A binder for this site on a BFN domain-containing protein from Propionibacteriaceae faces a mixed chemical problem. It must cover exposed aromatic and aliphatic side chains while satisfying the charges and backbone groups among them, which give up their water when buried. No binding was measured: all structures and outcomes described here come from computational prediction.

Target sequence: MIELDVVGVRIEKNTNTPMLLLRDPDTGRCLPIWIGAAEASAIVNALEGVIPSRPLTHDLMAELLSTLGHTELSGHITSTLDGVFHAELTVDGQTIEARPSDVVALSLRCGFKVTCSGELMAQVGVEMFEQNEDEVKRFRSFLDTVSPDDFEQ

Starting binder, 88 residues: DEIDEILEENPNLSPGQKAFLKFLKKVKEEAKNNPPPPPKDGQAAPPPGGIKILPFKDKNGNPRSLLIGASPENIKLYLKLFKEILKQ

The predicted pose of the binder on its target:
């Protein structure tokens, strides 16, 4: 089981659509998950510590779980089915099917971990580059391993 | 265009380096001409004309994938990385 870090949400500027990135800190591989605007906003607010004047849906759900005394929480990104990521929220031993975006939004508020299998990360995980000295060496290694055949459309 | 200038100024690039630059140019141009439809919530693969996932194999034959965004910011990132490599 891989414990995922919530990297954040990227807006793809050509489509103006949000993409959630969940990273394995040990390998740097990410799950790229397209999400809705409302769910993206909920995730960004939690990451930035934005507290709305009135609780929004994910704030209310987290408060409800806390108020009812549910303390054993976990999230799991279970699979892709027909090109869509599926997830589960576990609440005191009971499992509920959920969207990855909602599980992540709750995880940031409630402080539980979101996981995936190594097999799922191997199937659908992606790498990304950022600008720093370590990335230059990694990018050089990447360019040394690829061939023209890798770029066939 | 900046990608074309790099290709012209560096005729001794490896086949992989040339192929990557040509691919990056193609990604940039496709994004200009073909805005993709919005993806479904939870979708794992990007729609055509936007972010691309490039499958490749490492030197041990293990499958790996690179996510490449077509936005100007992502194109500039890869060009900066490429230019840093050329300085070394």
């Amino acid at each position: 089981m891989i414990e995922l870090d919530v990297v954040g949400v990227r807006i793809e500027k050509n489509t103006n659509t949000p993409m959630l990135l969940l990273r394995d800190p040990d390998t740097g591989r990410c799950l790229p998950i397209w999400i809705g605007a409302a769910e993206a906003s909920a995730i960004v607010n939690a990451l930035e510590g934005v507290i709305p004047s009135r609780p929004l849906t994910h704030d209310l759900m987290a408060e409800l779980l806390s108020t009812l005394g549910h303390t054993e929480l976990s999230g799991h990104i279970t699979s892709t089915l027909d090109g869509v990521f599926h997830a589960e929220l576990t609440v005191d031993g009971q499992t509920i099917e959920a969207r990855p975006s909602d599980v992540v939004a709750l995880s940031l508020r409630c402080g539980f971990k979101v996981t995936c299998s190594g097999e799922l990360m191997a199937q659908v995980g992606v790498e990304m580059f950022e600008q720093n000295e370590d990335e230059v060496k990694r990018f050089r290694s990447f360019l040394d391993t690829v061939s023209p055949d890798d770029f066939e459309q | 265009d900046e990608i074309d200038e790099i290709l012209e100024e560096n005729p001794n690039l490896s086949p992989g380096q040339k192929a990557f630059l040509k691919f990056l140019k193609k990604v940039k141009e496709e994004a200009k001409n073909n805005p993709p439809p919005p993806p479904k919530d939870g979708q794992a693969a990007p729609p055509p004309g936007g972010i691309k996932i490039l499958p490749f194999k490492d030197k041990n034959g293990n499958p790996r994938s690179l996510l490449i965004g077509a936005s100007p910011e992502n194109i500039k990132l890869y060009l900066k990385l490429f230019k840093e490599i050329l300085k070394q």

In the starting model, binder helices 2 and 3 lie against a phenylalanine-rich stretch of the target, strand 2 pairs with the backbone of target Glu127, and a proline-rich loop passes target Trp34. Each candidate makes several changes to the template, the best binder so far, so no outcome can be assigned to one change alone.

## Candidate 1

F23I, Q43R and R64Q are predicted to be strongly harmful. In the template, binder Phe23 rests against target Phe151, loop residue Gln43 pairs its backbone with target Trp34, and Arg64 forms a salt bridge with target Glu127. Losing the ring or the charge may matter, but the candidate cannot be placed reliably.

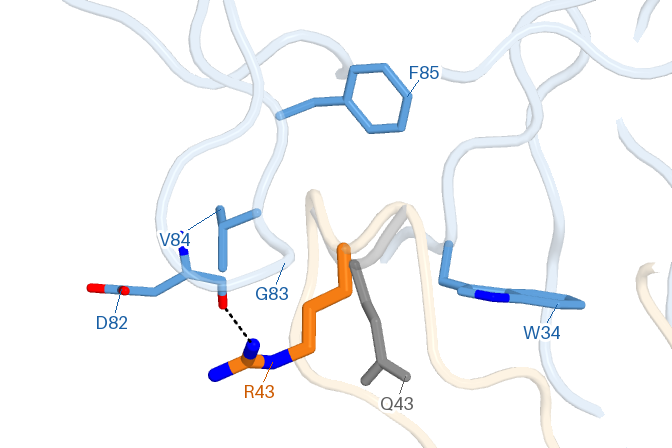
Q43R near target Trp34, Val84 and Phe85, with the old side chain gray, the new one orange and target residues blue. Only one of the repeated predictions is pictured each time, with dashes for its possible hydrogen bonds; some don't hold up in repeat predictions, and the text doesn't count them.

## Candidate 2

The prediction for K57M, R64K, K80E and L81Y is also strongly harmful, with no dependable binding geometry. Binder Lys57 and Lys80 are peripheral, whereas Leu81 in helix 3 sits among target Phe129, Glu135, Val136 and Phe139. Tyrosine may be too bulky there.

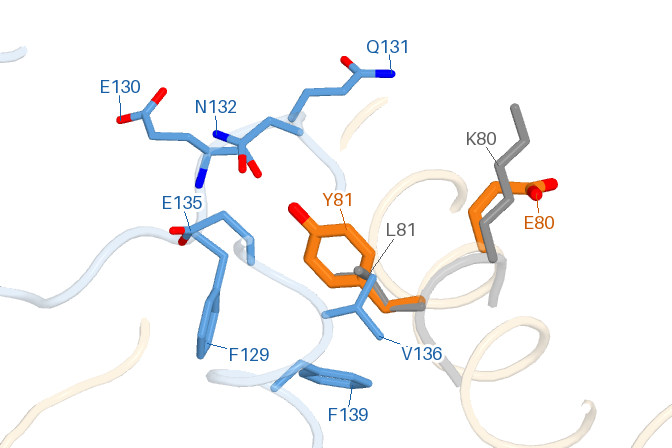
L81Y and K80E near target Phe129, Gln131, Val136 and Phe139.

## Candidate 3

A45P, I51Y and P55R are predicted to be helpful, and this candidate becomes the template. In strand 1, binder Tyr51 retains contact with target Trp34 but loses isoleucine's contacts with target Glu12 and Met19. Arg55 gains a backbone hydrogen bond to target Gln153, and Pro48 now meets that tryptophan. Pro45 remains marginal to the interface, though it may stiffen the loop.

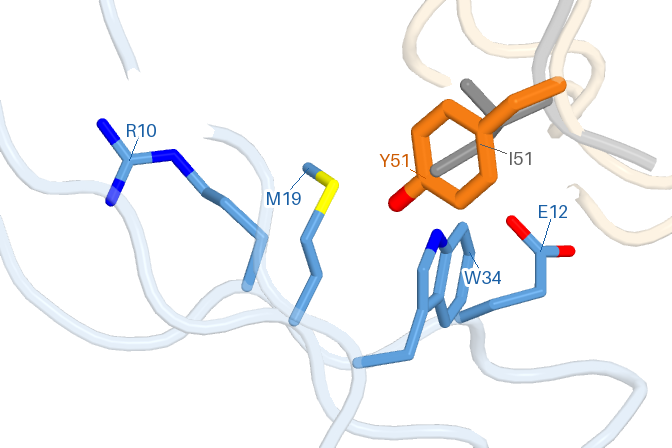
I51Y beside target Glu12, Met19 and Trp34.

## Candidate 4

Together, A19R, G42A and S65F are predicted to be harmful. Binder Arg19 preserves contact with target Pro148 and Phe151, and Ala42 gains backbone hydrogen bonds to target Trp34 and Phe85. However, Phe65 loses serine's contact with target Val126, and binder Pro15, Pro48 and Phe56 each lose a contact. These losses may outweigh the new bonds.

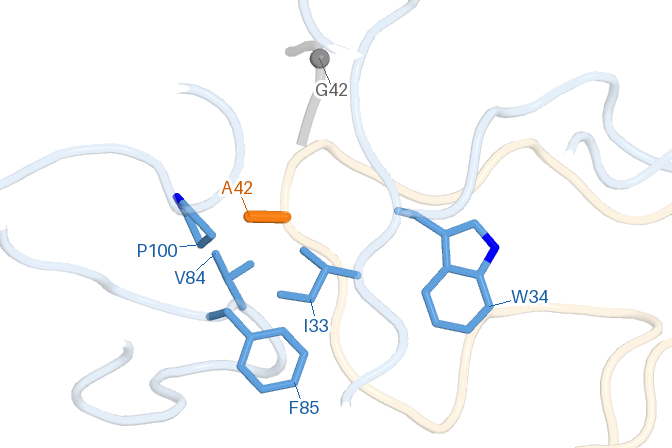
G42A near target Trp34, Phe85 and Pro100, with the old binder superposed on the new pose.

## Candidate 5

F23V, P48M and D58T prove strongly harmful in the prediction. Binder Val23 still reaches target Phe151, though valine offers less surface and suits a helix poorly. Met48 loses proline's contact with target Trp34, and Thr58 no longer grazes target Thr145.

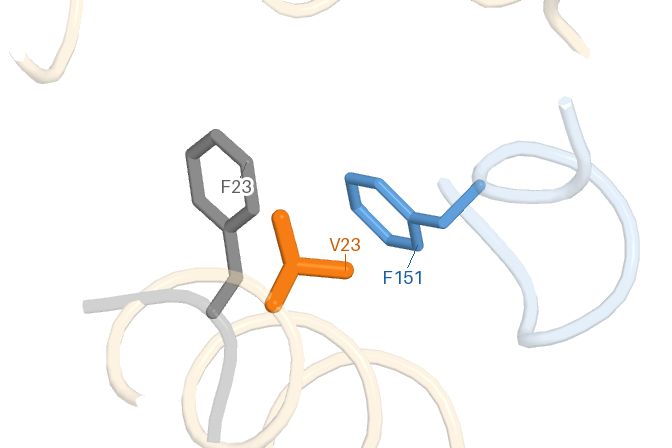
F23V beside target Phe151.

## Candidate 6

G16S, F23Y, I53R and I85V are predicted to be helpful and are carried into the template. Binder Ser16 and Arg53 replace glancing contacts with hydrogen bonds to the backbones of target Val146 and Gln123, respectively, a plausible source of the gain. Tyr23 keeps a ring against target Phe151. The smaller Val85 stays against target Arg140 but loses its hydrogen bond there and its contact with target Phe139.

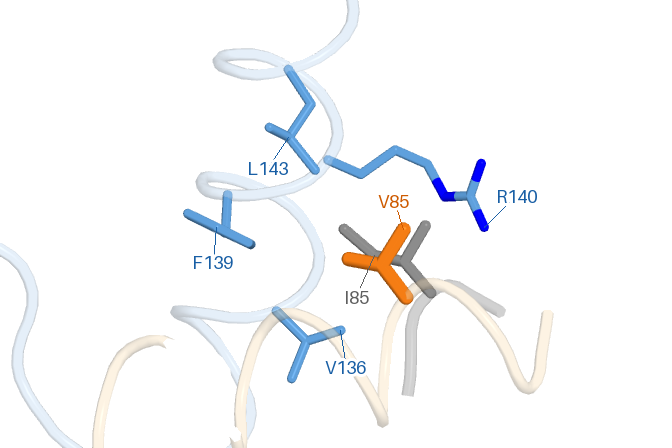
I85V near target Phe139, Arg140 and Leu143.

## Candidate 7

With D41R, Q43E and L66D, the predicted effect is strongly harmful, and the binder's position becomes uncertain. D41R reverses the charge that pairs with target Arg99, while L66D puts a carboxylate where leucine meets target Phe129, Phe142 and the acidic Glu127. Either could be costly. Binder Gln43 makes only light contacts in this template.

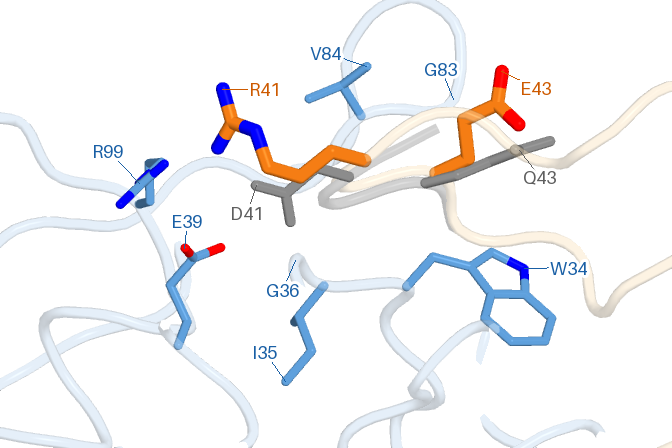
D41R and Q43E near target Trp34, Glu39 and Arg99.

## Candidate 8

P37S, F56S, D58Q and E73H are predicted to be strongly harmful, leaving no trustworthy complex. Serine cannot supply the surface that binder Phe56 presents to target Phe142, Thr145, Val146 and Asp150, and His73 removes the acid paired with target Lys13. The other two positions are peripheral.

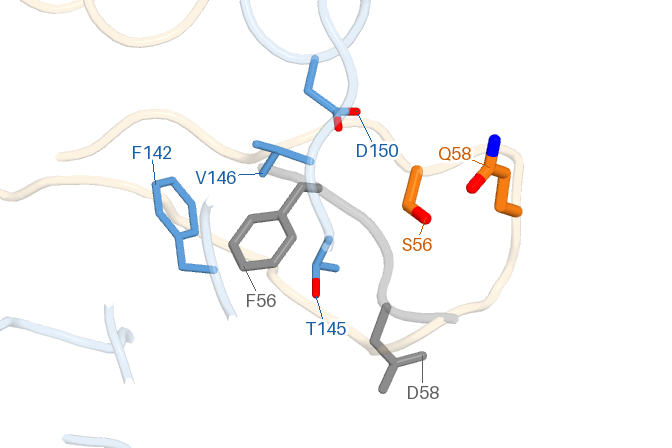
F56S and D58Q near target Phe142, Thr145, Val146 and Asp150, with the candidate superposed on the template's pose.

## Candidate 9

Combining A19H, E73D and L81I is predicted to be strongly harmful. Binder His19 keeps alanine's partners, but the shorter Asp73 loses the salt bridge to target Lys13. Ile81 retains target Val136 and Phe139 while losing Phe129 and Glu135. Reach and branching thus appear to matter even in conservative changes.

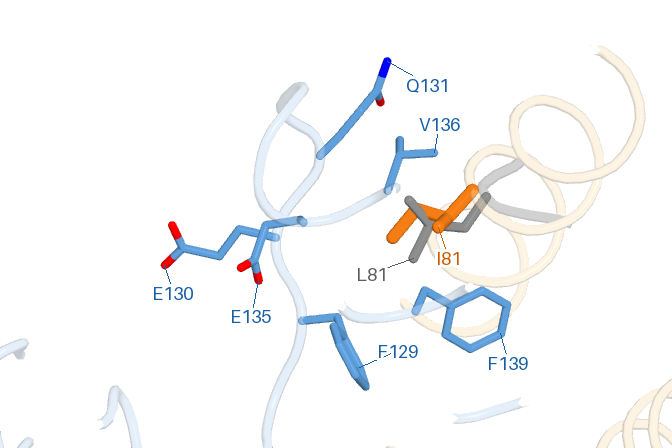
L81I among target Phe129, Glu135, Val136 and Phe139.

## Candidate 10

L54V, D58S and R64N give a candidate in which the predicted effect is harmful. Binder Val54 contacts target Asp150 and Phe151 but no longer Phe142. Asn64 trades the salt bridge for hydrogen bonds to target Arg29 and Glu127, perhaps a poor exchange. Ser58 remains at the margin.

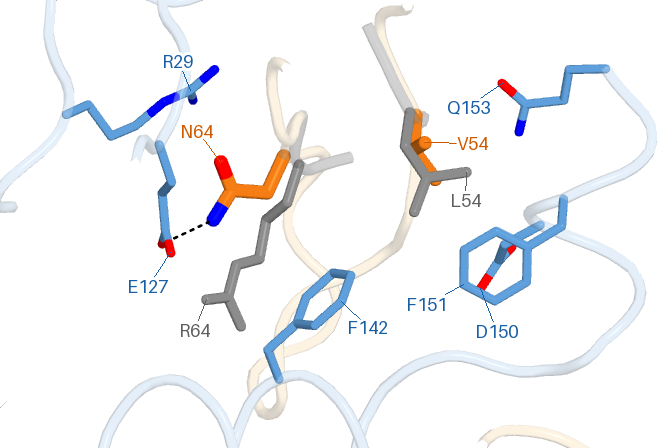
L54V and R64N near target Arg29, Glu127, Phe142 and Phe151.

## Candidate 11

P45S, L54R, L66F and V85S are predicted to be harmful. Binder Ser45 gives up the contacts that proline now makes with target Pro32 and Phe85. Arg54 bonds to the backbones of target Asp150 and Gln153 but, like Val54, loses target Phe142. Phe66 keeps leucine's partners, and Ser85 adds a backbone bond to target Arg140. The polar gains apparently fail to repay the nonpolar losses.

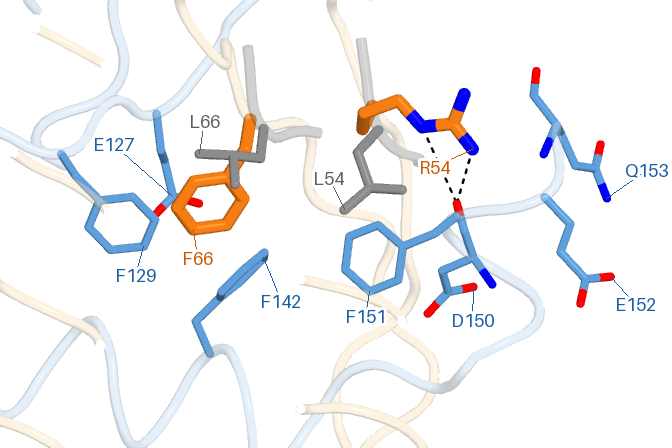
L66F and L54R near target Phe129, Phe142, Asp150 and Gln153.

## Candidate 12

The set D1N, K26R and E84K is predicted to be helpful and yields a new template. Binder Arg26 in helix 2 hydrogen-bonds to the backbone of target Phe151, where lysine had no lasting contact. Lys84 touches target Val136 as glutamate did, and its positive charge may suit this acidic target. Asn1 stays off the interface.

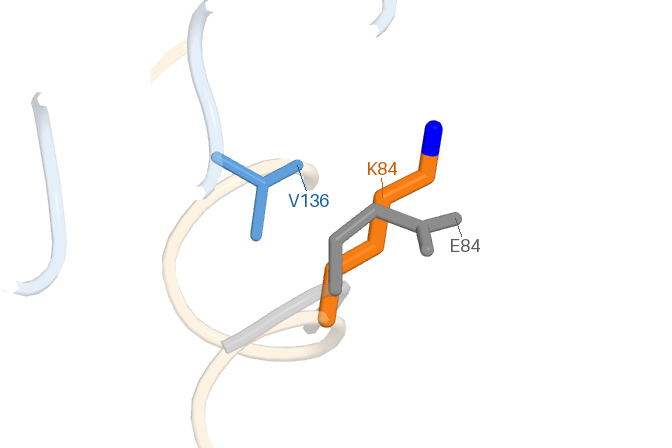
E84K beside target Val136.

## Candidate 13

S16A, F20E, R64Y and Q88E are strongly harmful by prediction, and no reliable pose emerges. F20E places a charge where the binder's ring lies among target Phe139, Phe142, Leu143 and Phe151, a likely penalty. The other changes remove the hydroxyl bonded to target Val146, the charge paired with Glu127 and the amide bonded to Arg140.

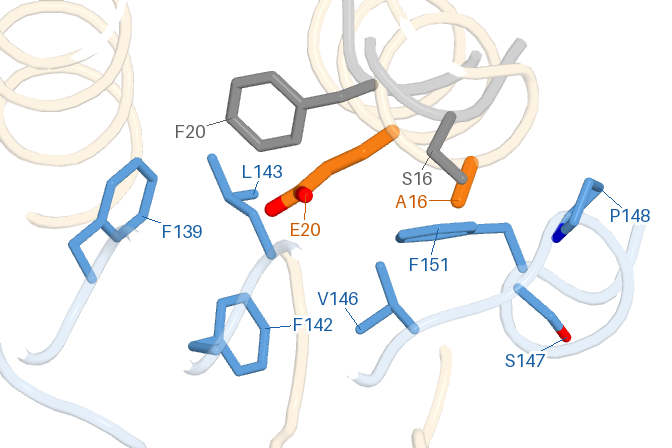
S16A and F20E near target Phe139, Phe142, Val146 and Phe151.

## Candidate 14

F56Y, S65A and L77M are predicted to be harmless but bring no advantage, so the template stands. Binder Tyr56 keeps the ring's contacts and adds a hydrogen bond to target Glu127. Ala65 loses contact with target Val126 but preserves the strand pairing, which needs only backbone atoms. Met77 additionally reaches target Phe129.

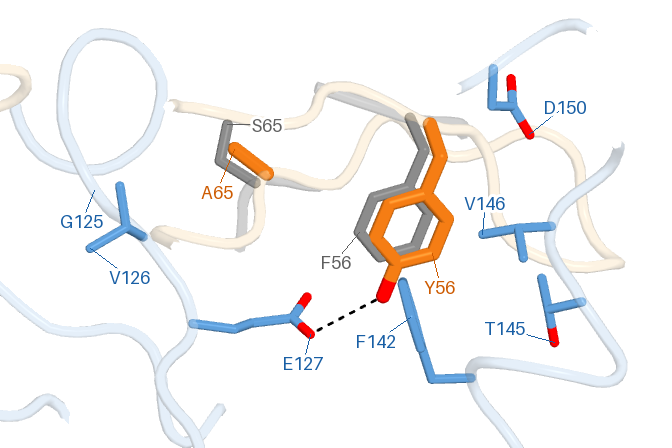
F56Y and S65A near target Val126, Glu127, Phe142 and Asp150.

## Candidate 15

For S16M, G49K, L54Y and E73D, the predicted result is strongly harmful, with the docking left unresolved. Binder Met16 lacks the hydroxyl that bonds to target Val146, Tyr54 may fit poorly against target Phe142 and Phe151, and Asp73 shortens the side chain facing target Lys13. Position 49 has no persistent partner in the template.

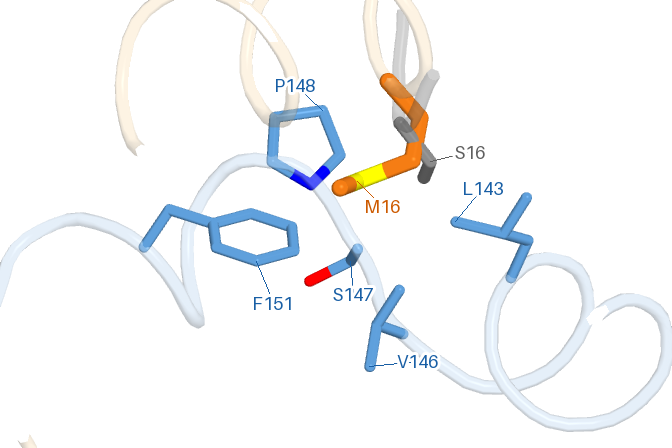
S16M near target Val146, Pro148 and Phe151, with the candidate superposed on the template's pose.

## Candidate 16

G49S, S65A and Y78F are predicted to be harmless, and the template is unchanged. Binder Ser49 gains contact with target Trp34, and Ala65 again maintains the strand pairing. Phe78 meets target Phe129 and Phe139 as tyrosine does, suggesting that the hydroxyl is dispensable.

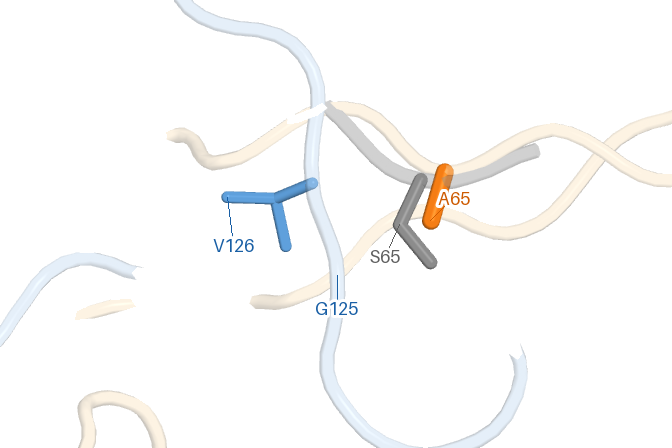
S65A beside target Gly125 and Val126.

## Candidate 17

G42L, Y51W and S71D are predicted to be harmful. Binder Leu42 loses the backbone bonds that glycine makes in this template to target Trp34 and Phe85. Trp51 extends to target Met128 but forfeits the hydrogen bond Tyr51 now makes to target Glu12. Asp71 brings a potentially repulsive charge near that same glutamate.

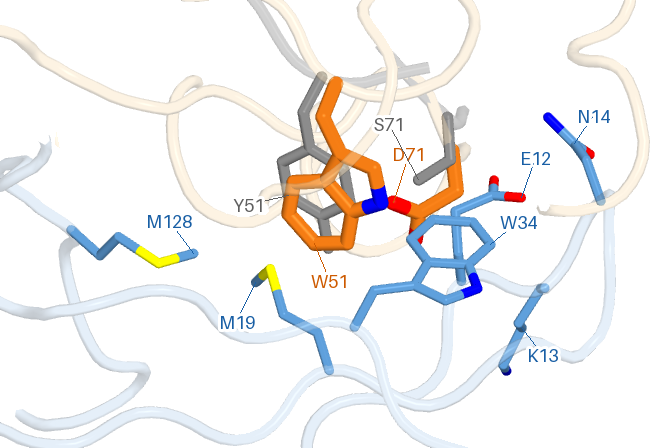
Y51W and S71D near target Glu12, Met19, Trp34 and Met128.

## Candidate 18

The predicted effect of S16M, S71Y and Y78M is harmful. Binder Met16 spreads across target Val146, Ser147, Pro148 and Phe151 but loses serine's hydrogen bond. Met78 keeps target Phe139 and loses Phe129, while Tyr71 only brushes target Glu12. Binder Arg53 also loses its bond to target Gln123. The broader contact at position 16 seems insufficient compensation.

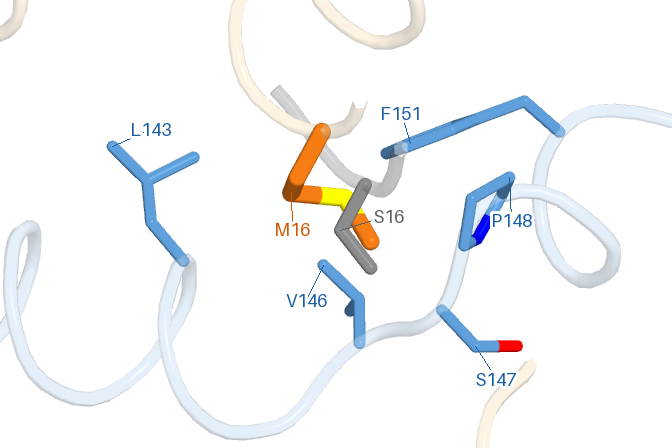
S16M near target Val146, Ser147, Pro148 and Phe151.

## What the predictions favor

Candidate 12 is the best design. It is predicted to be much better than the starting binder, with a confidently modelled interface, and carries D1N, G16S, F23Y, K26R, A45P, I51Y, I53R, P55R, E84K and I85V.

Final binder: NEIDEILEENPNLSPSQKAFLKYLKRVKEEAKNNPPPPPKDGQAPPPPGGYKRLRFKDKNGNPRSLLIGASPENIKLYLKLFKKVLKQ

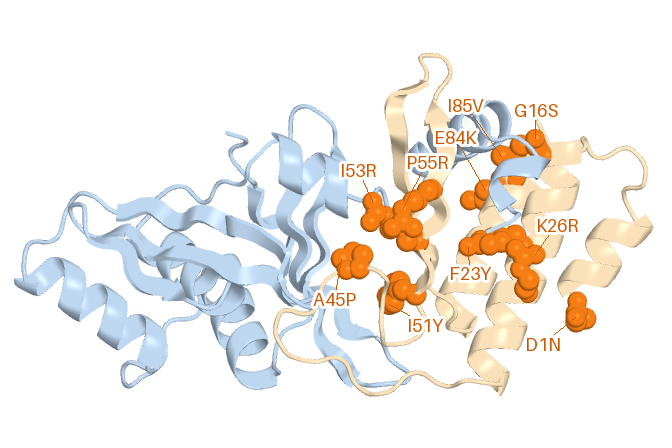
The final complex, with the target pale blue, the binder pale orange and side chains that differ from the start as orange spheres.

Because changes were always combined, preferences at single positions are inferences. The predictions favor a closely fitted nonpolar core against target Phe129, Phe139, Phe142 and Phe151: aromatic rings at binder positions 20, 23, 56 and 78, and leucine at 54, 66 and 81. Binder Leu67 and a small residue at 65 maintain the pairing with the backbone of target Glu127. In the loop and strand around target Trp34, they favor binder Gly42, Pro45, Pro48 and Tyr51.

At the rim, the favored side chains bond to the target's backbone, as binder Ser16, Arg26 and Arg53 do, or face an opposite charge: binder Asp41 toward target Arg99, Arg64 toward target Glu127, and Glu73 toward target Lys13. The predictions argue against putting charges in the core, removing its rings, reshaping its leucines, shortening or reversing the paired charges, and adding bulk at binder positions 16, 42 or 65.